# Nanobody mutations against a RelE/ParE family toxin

The target is a type II toxin-antitoxin system RelE/ParE family toxin from Gemmataceae.

Target sequence: MAPERTIHKSEVATADLTELADHFLERAGPAVALRFLDAAEHAFEQLVAMPRIGAVLGLDELPYEDIRRWQIDGFGRLMILYREVADGVEVIRVLHAARDIPAVLRTVPA

Starting nanobody, numbered sequentially along the chain: QVQLVESGGGLVQAGGSLRLSCAASGSISSYRIMGWYRQAPGKQRELVAAIFRLFGQLYADSVKGRFTLSRDNAKNTVYLQMNSLKPEDTAVYYCNVNSRDDYWGQGTQVTVSS

Co-folded model of the target and the binder:
């Protein structure tokens, strides 16, 4: 039996998802919040299936050289920062594309 | 198609508790979203709580801290534990998968007396 690929979410990425879902629930109602989380999980499935599908972020700073980005369908300003790992992918952050990415990454353990 | 059967409703005094069950005909581990909705007479159906395969749980503000959603993949069942019930919680409660607007059963009635 082939090994199962796994999506790992950092604690910070889980907090990102919770904050975004609560934001949508409060500001746009439950239908939008559900669509966001469904779209996010669809994106996670895409990443597990094709870990190299996202563009390399392009930072020349260790330990961030292998970080990739992927957009959440239907939520174009939101992106997933992730990396390929031995048994799947690790989701590092879920955030708005306008954020200062290097500064945000320095708050996440390598 | 998945078949969903809601149960566990009833009449309860304010402050009481009930546990609703949603039994599914197929494996629930494959569904991205499973959730509970409710509809009071003359009102639109509203989300109560949803559980996601990867994310976790999302609750409506009106039920946070009082309701707990859980799943048992071995029994293909999702549970809604409702504590500290209020008359405002009176409604027919429906289980749904993947937020499908076209797939609603008869639901289970919850009535909270003052």
């Amino acid at each position: 039996m082939a090994p199962e690929r796994t999506i790992h979410k950092s604690e910070v990425a889980t907090a990102d998802l919770t904050e975004l879902a609560d934001h949508f629930l409060e500001r746009a109602g439950p239908a939008v919040a559900l669509r966001f989380l469904d779209a996010a999980e669809h994106a996670f499935e895409q990443l597990v299936a094709m870990p190299r599908i996202g563009a390399v972020l392009g930072l020349d700073e260790l330990p961030y050289e292998d970080i990739r980005r992927w957009q959440i369908d239907g939520f174009g300003r939101l992106m997933i920062l992730y990396r390929e790992v031995a048994d799947g992918v690790e989701v590092i952050r879920v955030l708005h594309a306008a954020r200062d990415i290097p500064a945000v990454l320095r708050t996440v353990p390598a | 198609q998945v078949q969903l059967v809601e149960s566990g409703g009833g009449l309860v005094q304010a402050g009481g508790s009930l546990r609703l069950s949603c039994a599914a005909s197929g494996s629930i581990s494959s569904y991205r979203i499973m959730g509970w909705y409710r509809q009071a007479p003359g009102k639109q159906r509203e989300l109560v709580a949803a559980i996601f395969r990867l994310f976790g749980q999302l609750y409506a503000d009106s039920v946070k801290g009082r309701f707990t959603l859980s799943r048992d993949n071995a029994k293909n069942t999702v549970y809604l534990q409702m504590n500290s019930l209020k008359p405002e919680d009176t409604a027919v409660y429906y289980c749904n998968v993947n937020s499908r607007d076209d797939y609603w059963g008869q639901g289970t009635q919850v009535t909270v007396s003052s």

All structures and effects on binding were computed, and none has been tested experimentally.

## L54K

The L54K mutation was predicted to destabilize the complex severely. In the starting design, L54 of the binder's CDR2 packed against target I7, E41 and F44, with backbone hydrogen bonds to K9 and E41. The mutant could not be docked reliably. A charge probably suited the nonpolar I7 and F44 poorly, even with an acid nearby.

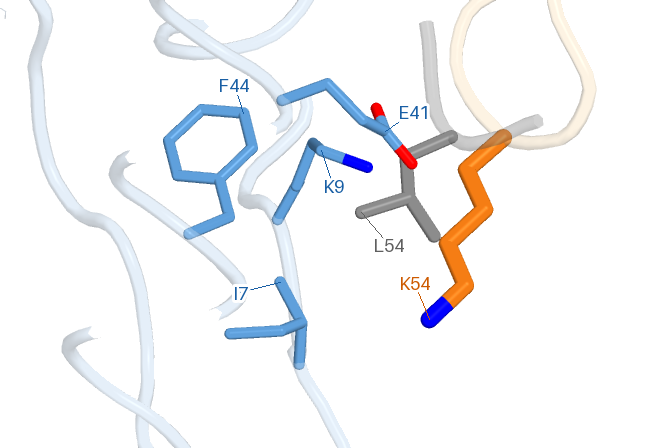
L54K near target I7, K9, E41 and F44, with the old side chain gray, the new one orange and target residues blue. Only one of the repeated predictions is pictured each time, with dashes for its possible hydrogen bonds; the discussion ignores those that don't recur across predictions.

## F55R

With F55R, the modelled interaction got much weaker. The CDR2 phenylalanine had rested on target L17, T18 and L37 and made a backbone hydrogen bond to E41. Arginine left the binding mode uncertain, perhaps because it brought a bulky, charged group to a largely hydrophobic surface.

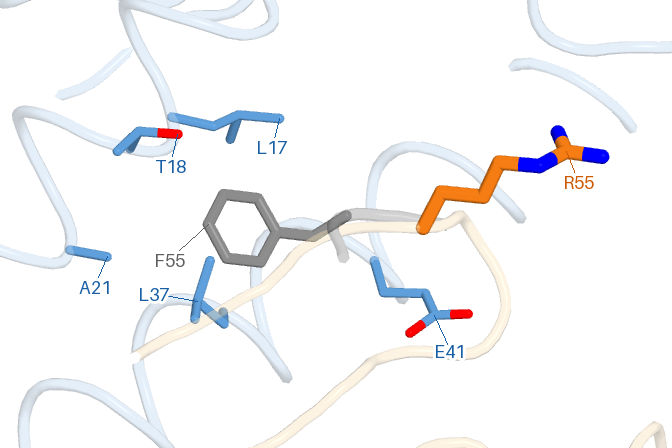
F55R with target L17, T18, A21, L37 and E41.

## L58W

L58W was predicted to be damaging. Binder L58, also in CDR2, had lain against L37 on a target helix. Tryptophan kept the hydrophobic character but gave no dependable arrangement of the complex, suggesting that its rigid double ring was too large for the site.

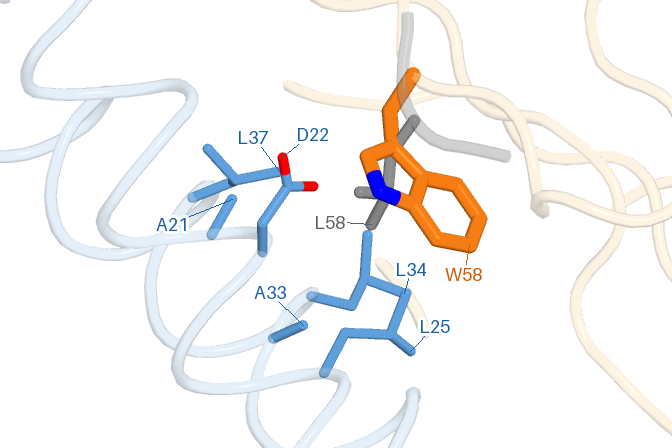
L58W with target A21, D22, L25, A33, L34 and L37.

## F52H/L58F

Combining F52H and L58F made the modelled interaction far weaker. F52 in CDR2 had covered target L34, L37 and E41, while L58 shared L37. The mutant's placement was unresolved. Either the more polar histidine or the bulkier residue at 58 could have disturbed the packing around L37.

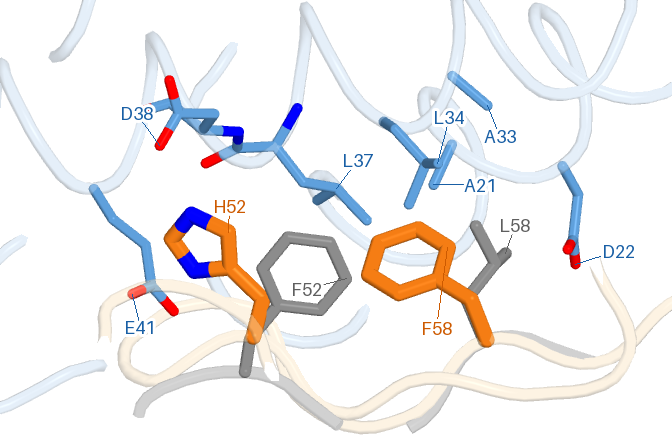
F52H/L58F laid onto the earlier design's pose, with target A21, D22, A33, L34, L37, D38 and E41.

## F52H/L54I

F52H/L54I was predicted to be highly damaging, and no trustworthy binding mode emerged. Histidine again replaced the ring lying on target L34 and L37, while isoleucine changed the branching of the side chain facing I7 and F44. Although F52H was common to this mutant and the last, its own effect was not isolated.

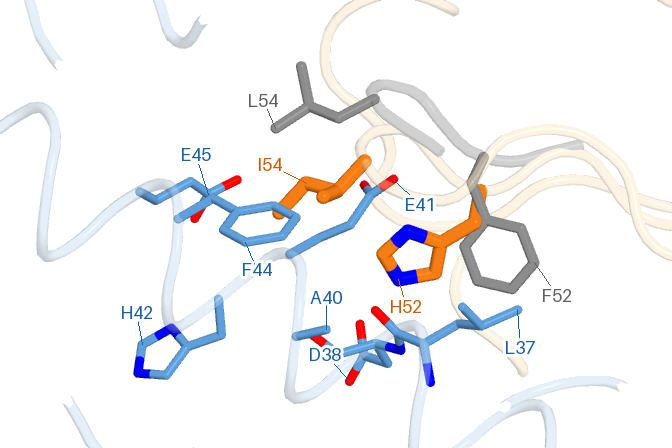
F52H/L54I laid onto the earlier design's pose, with target L37, D38, A40, E41, H42, F44 and E45.

## R32K/L58M

A large destabilization was predicted for R32K/L58M. R32 in CDR1 had formed salt bridges with target D38 and E45 and packed against D38, E41 and H42, while L58 met L37. The new contacts could not be established. Lysine lacks arginine's broad hydrogen-bonding group and methionine is more flexible than leucine, so either could have mattered. The starting sequence remained the best design so far.

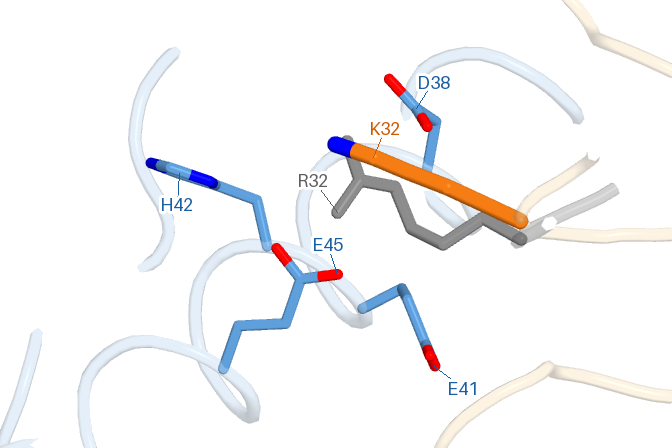
The R32K mutation with target D38, E41, H42 and E45.

## G56L

G56L strengthened the modelled interaction. Glycine at this CDR2 position had made no consistent contact, whereas leucine packed against target K9, on a strand, and L37, on a helix. Binder F52 also gained contact with D38, and L58 with A21 and A33. In exchange, R32 lost H42 and F55 lost L17 and T18.

Leucine probably filled unused space against L37 and the hydrocarbon part of K9. This mutant became the best design so far and the parent of those that followed.

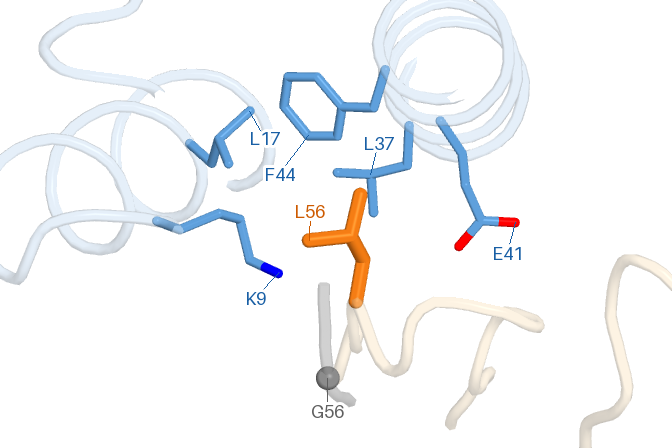
G56L with target K9, L17, L37, E41 and F44.

## F52H/L56K

Relative to the G56L design, F52H/L56K was predicted to destabilize the complex. H52 kept target L34, L37 and E41 and hydrogen-bonded to the L37 backbone, but lost D38. K56 gave up leucine's packing on K9 and L37 for a salt bridge with D22.

The binder shifted, bringing its I33 and A50 against target L34. Binder R53 switched its salt bridge from E45 to E41, and both R53 and L54 lost backbone hydrogen bonds to E41. The new contacts apparently did not compensate for those displaced.

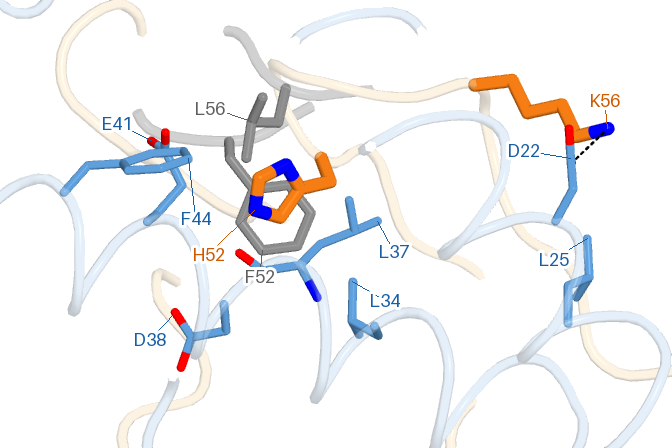
F52H/L56K with target D22, L25, L34, L37, D38, E41 and F44.

## L56I

The modelled interaction got weaker with L56I. Isoleucine retained target L37 but contacted L17 instead of K9. Elsewhere, binder F52 lost its packing on E41 and L58 lost A33. Since the two side chains are similar in size and hydrophobicity, branching next to the backbone may have been the drawback.

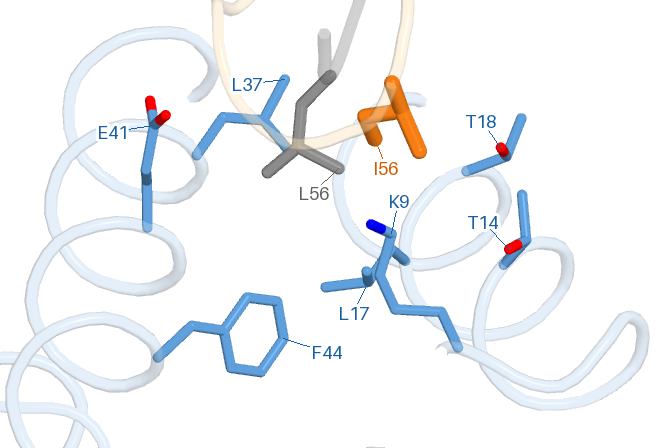
L56I with target K9, T14, L17, T18, L37, E41 and F44.

## L56T/Q57I

L56T/Q57I was predicted to be damaging. Threonine still packed on target L37 but no longer reached K9. The neighboring binder Q57 had only grazed L37, and isoleucine there found no lasting partner. The pair probably covered less of the target, though their separate effects were unclear.

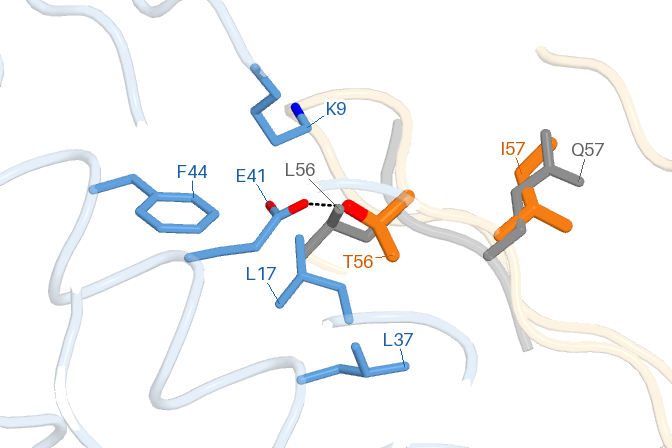
L56T/Q57I with target K9, L17, L37, E41 and F44.

## L56R

Introducing L56R sharply weakened the modelled interaction. Leucine had packed on target K9 and L37, whereas the arginine mutant had no well-defined placement. Its positive charge may have been repelled by K9 and poorly accommodated beside L37.

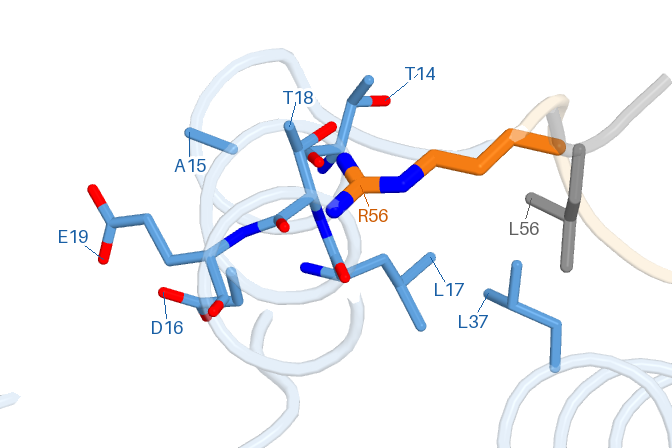
L56R laid onto the earlier design's pose, with target T14, A15, D16, L17, T18, E19 and L37.

## Y59E

Y59E was predicted to destabilize the complex. Both tyrosine and glutamate at this CDR2 position merely brushed target L25, so the contacts did not explain the result.

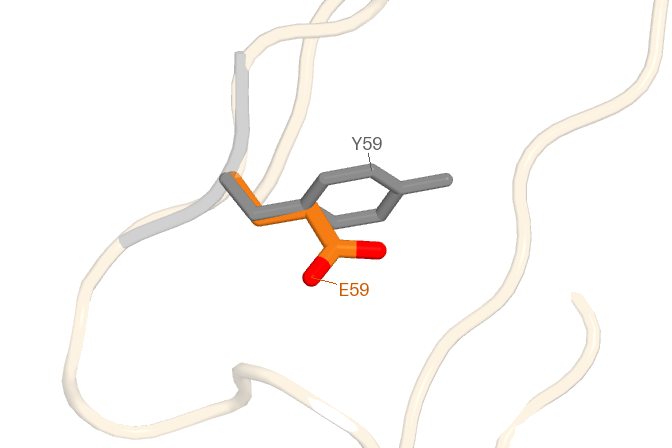
Y59E, with no target residue close enough to be drawn.

## L56T

On its own, L56T weakened the modelled interaction. Threonine lost leucine's contact with target K9 and scarcely reached L37, and binder R53 lost its backbone hydrogen bond to E41. Threonine was thus unfavorable even without Q57I, plausibly because it is shorter and more polar than leucine and, like isoleucine, branches next to the backbone.

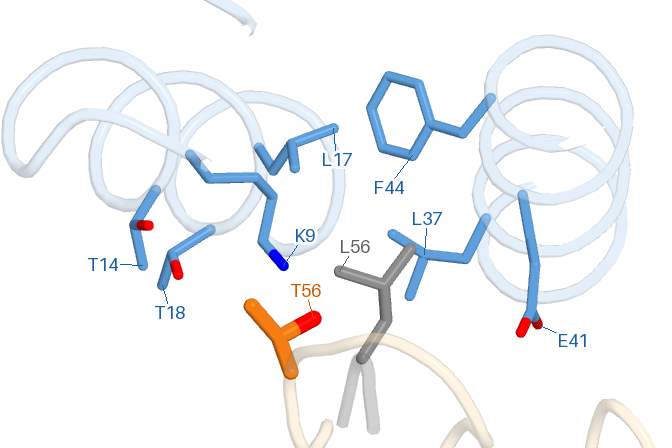
L56T with target K9, T14, L17, T18, L37, E41 and F44.

## L54E

For L54E, the prediction was a severe destabilization. L54 had packed on target I7, E41 and F44, with a backbone hydrogen bond to E41. The mutant could not be positioned with confidence. Repulsion from E41 was possible, but the similar result with lysine suggested that the site disfavored charge of either sign.

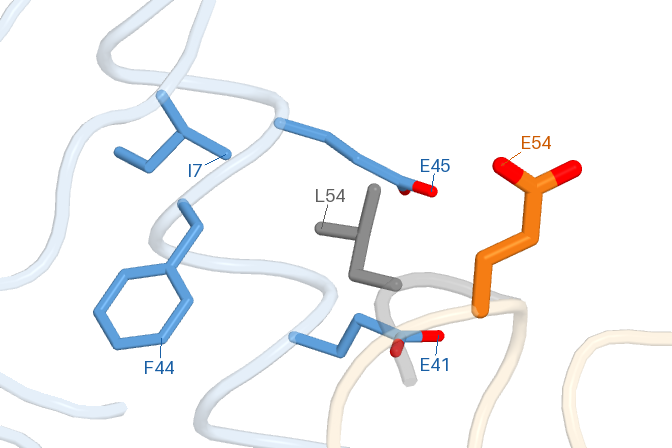
L54E laid onto the earlier design's pose, with target I7, E41, F44 and E45.

## Y31F

Y31F was predicted to be advantageous. Neither residue at this CDR1 position touched the target consistently, and the only contact change was that binder I33 stopped packing on target D38. The interface offered no explanation for the benefit of removing the hydroxyl. Y31F joined G56L in the best design so far.

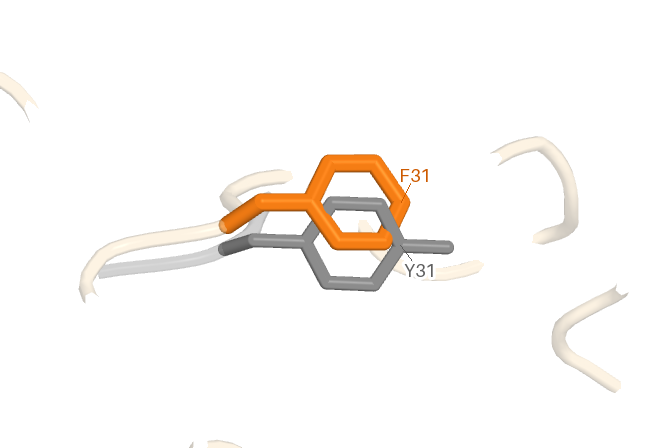
Y31F, with no target residue near enough to be shown.

## F52K/R53K

Against the Y31F/G56L design, F52K/R53K gave a much weaker modelled interaction. K52 retained packing on target L37, D38 and E41 and formed salt bridges to both acids, but lost L34. K53, next to it in CDR2, kept the backbone hydrogen bond to E41 but lost arginine's salt bridge with E45. The cost of stripping water from K52, or the missing E45 bridge, may have outweighed the new ion pairs.

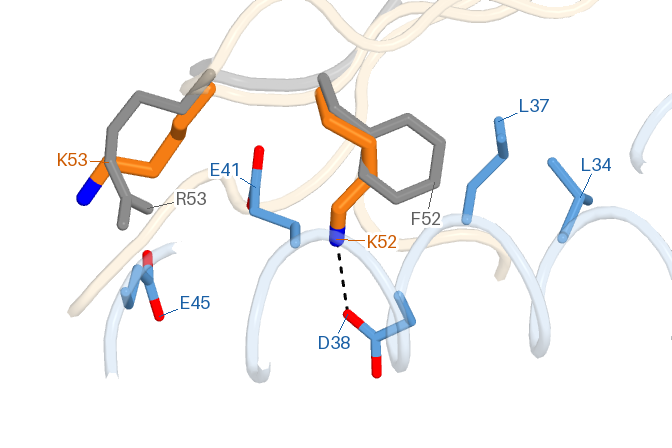
F52K/R53K with target L34, L37, D38, E41 and E45.

## F52M/F55G

F52M/F55G was predicted to stabilize the complex and was carried forward. M52 packed on target L37, D38 and E41, giving up L34. F55 had by then no persistent target contact, and glycine in its place made a backbone hydrogen bond to E41. Binder I33 regained D38, L54 gained E45 and L56 gained L17, while R32 lost salt bridges with E41 and E45.

Glycine may have let the loop settle closer to E41, with methionine providing adaptable nonpolar packing. Neither mutation was tried alone, so the benefit belonged to the pair.

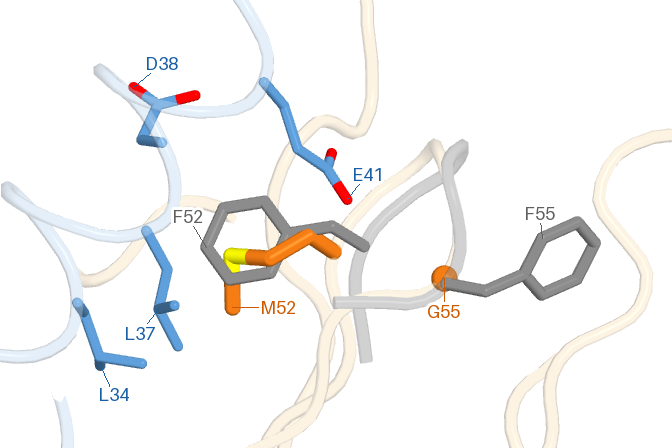
F52M/F55G with target L34, L37, D38 and E41.

## The final design and what the target favors

The best design overall was Y31F/F52M/F55G/G56L. Its modelled interaction was much stronger than that of the starting nanobody, and its interface was predicted with confidence.

Final sequence: QVQLVESGGGLVQAGGSLRLSCAASGSISSFRIMGWYRQAPGKQRELVAAIMRLGLQLYADSVKGRFTLSRDNAKNTVYLQMNSLKPEDTAVYYCNVNSRDDYWGQGTQVTVSS

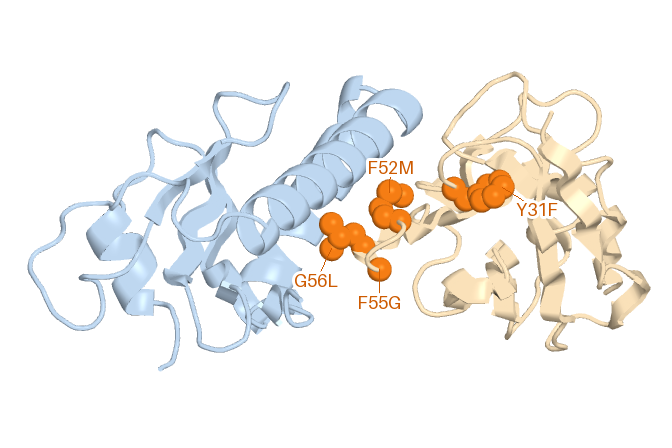
The whole final complex, with the target pale blue, the binder pale orange and side chains that differ from the start as orange spheres.

The predictions favored a binder whose CDR2 laid nonpolar side chains across the target's helices. Leucine was the best residue tried at 56, where it finally contacted K9, L17, L37 and E41. L58 covered A21, L25, A33 and L34, and L54 lay against E41 and E45. Methionine at 52, on L37, D38 and E41, was favored together with glycine at 55. Binder I33 added packing on L34 and D38, and framework L47 on P30. Phenylalanine was preferred at 31 without direct contact.

Polar contacts centered on the target's acids. E41 formed backbone hydrogen bonds with binder residues 53 through 56, while binder R32, R53 and framework K64 made salt bridges with D38, E45 and D22, respectively. Both arginines seemed worth keeping, although lysine replaced them only in double mutants.

The predictions argued against either charge at 54, arginine at 55 or 56, isoleucine or threonine at 56, tryptophan at 58 and glutamate at 59. Histidine or lysine at 52 and lysine at 56 appeared only in unfavorable pairs. Even on this acidic surface, the models favored well-fitted nonpolar packing over extra salt bridges from the middle of CDR2.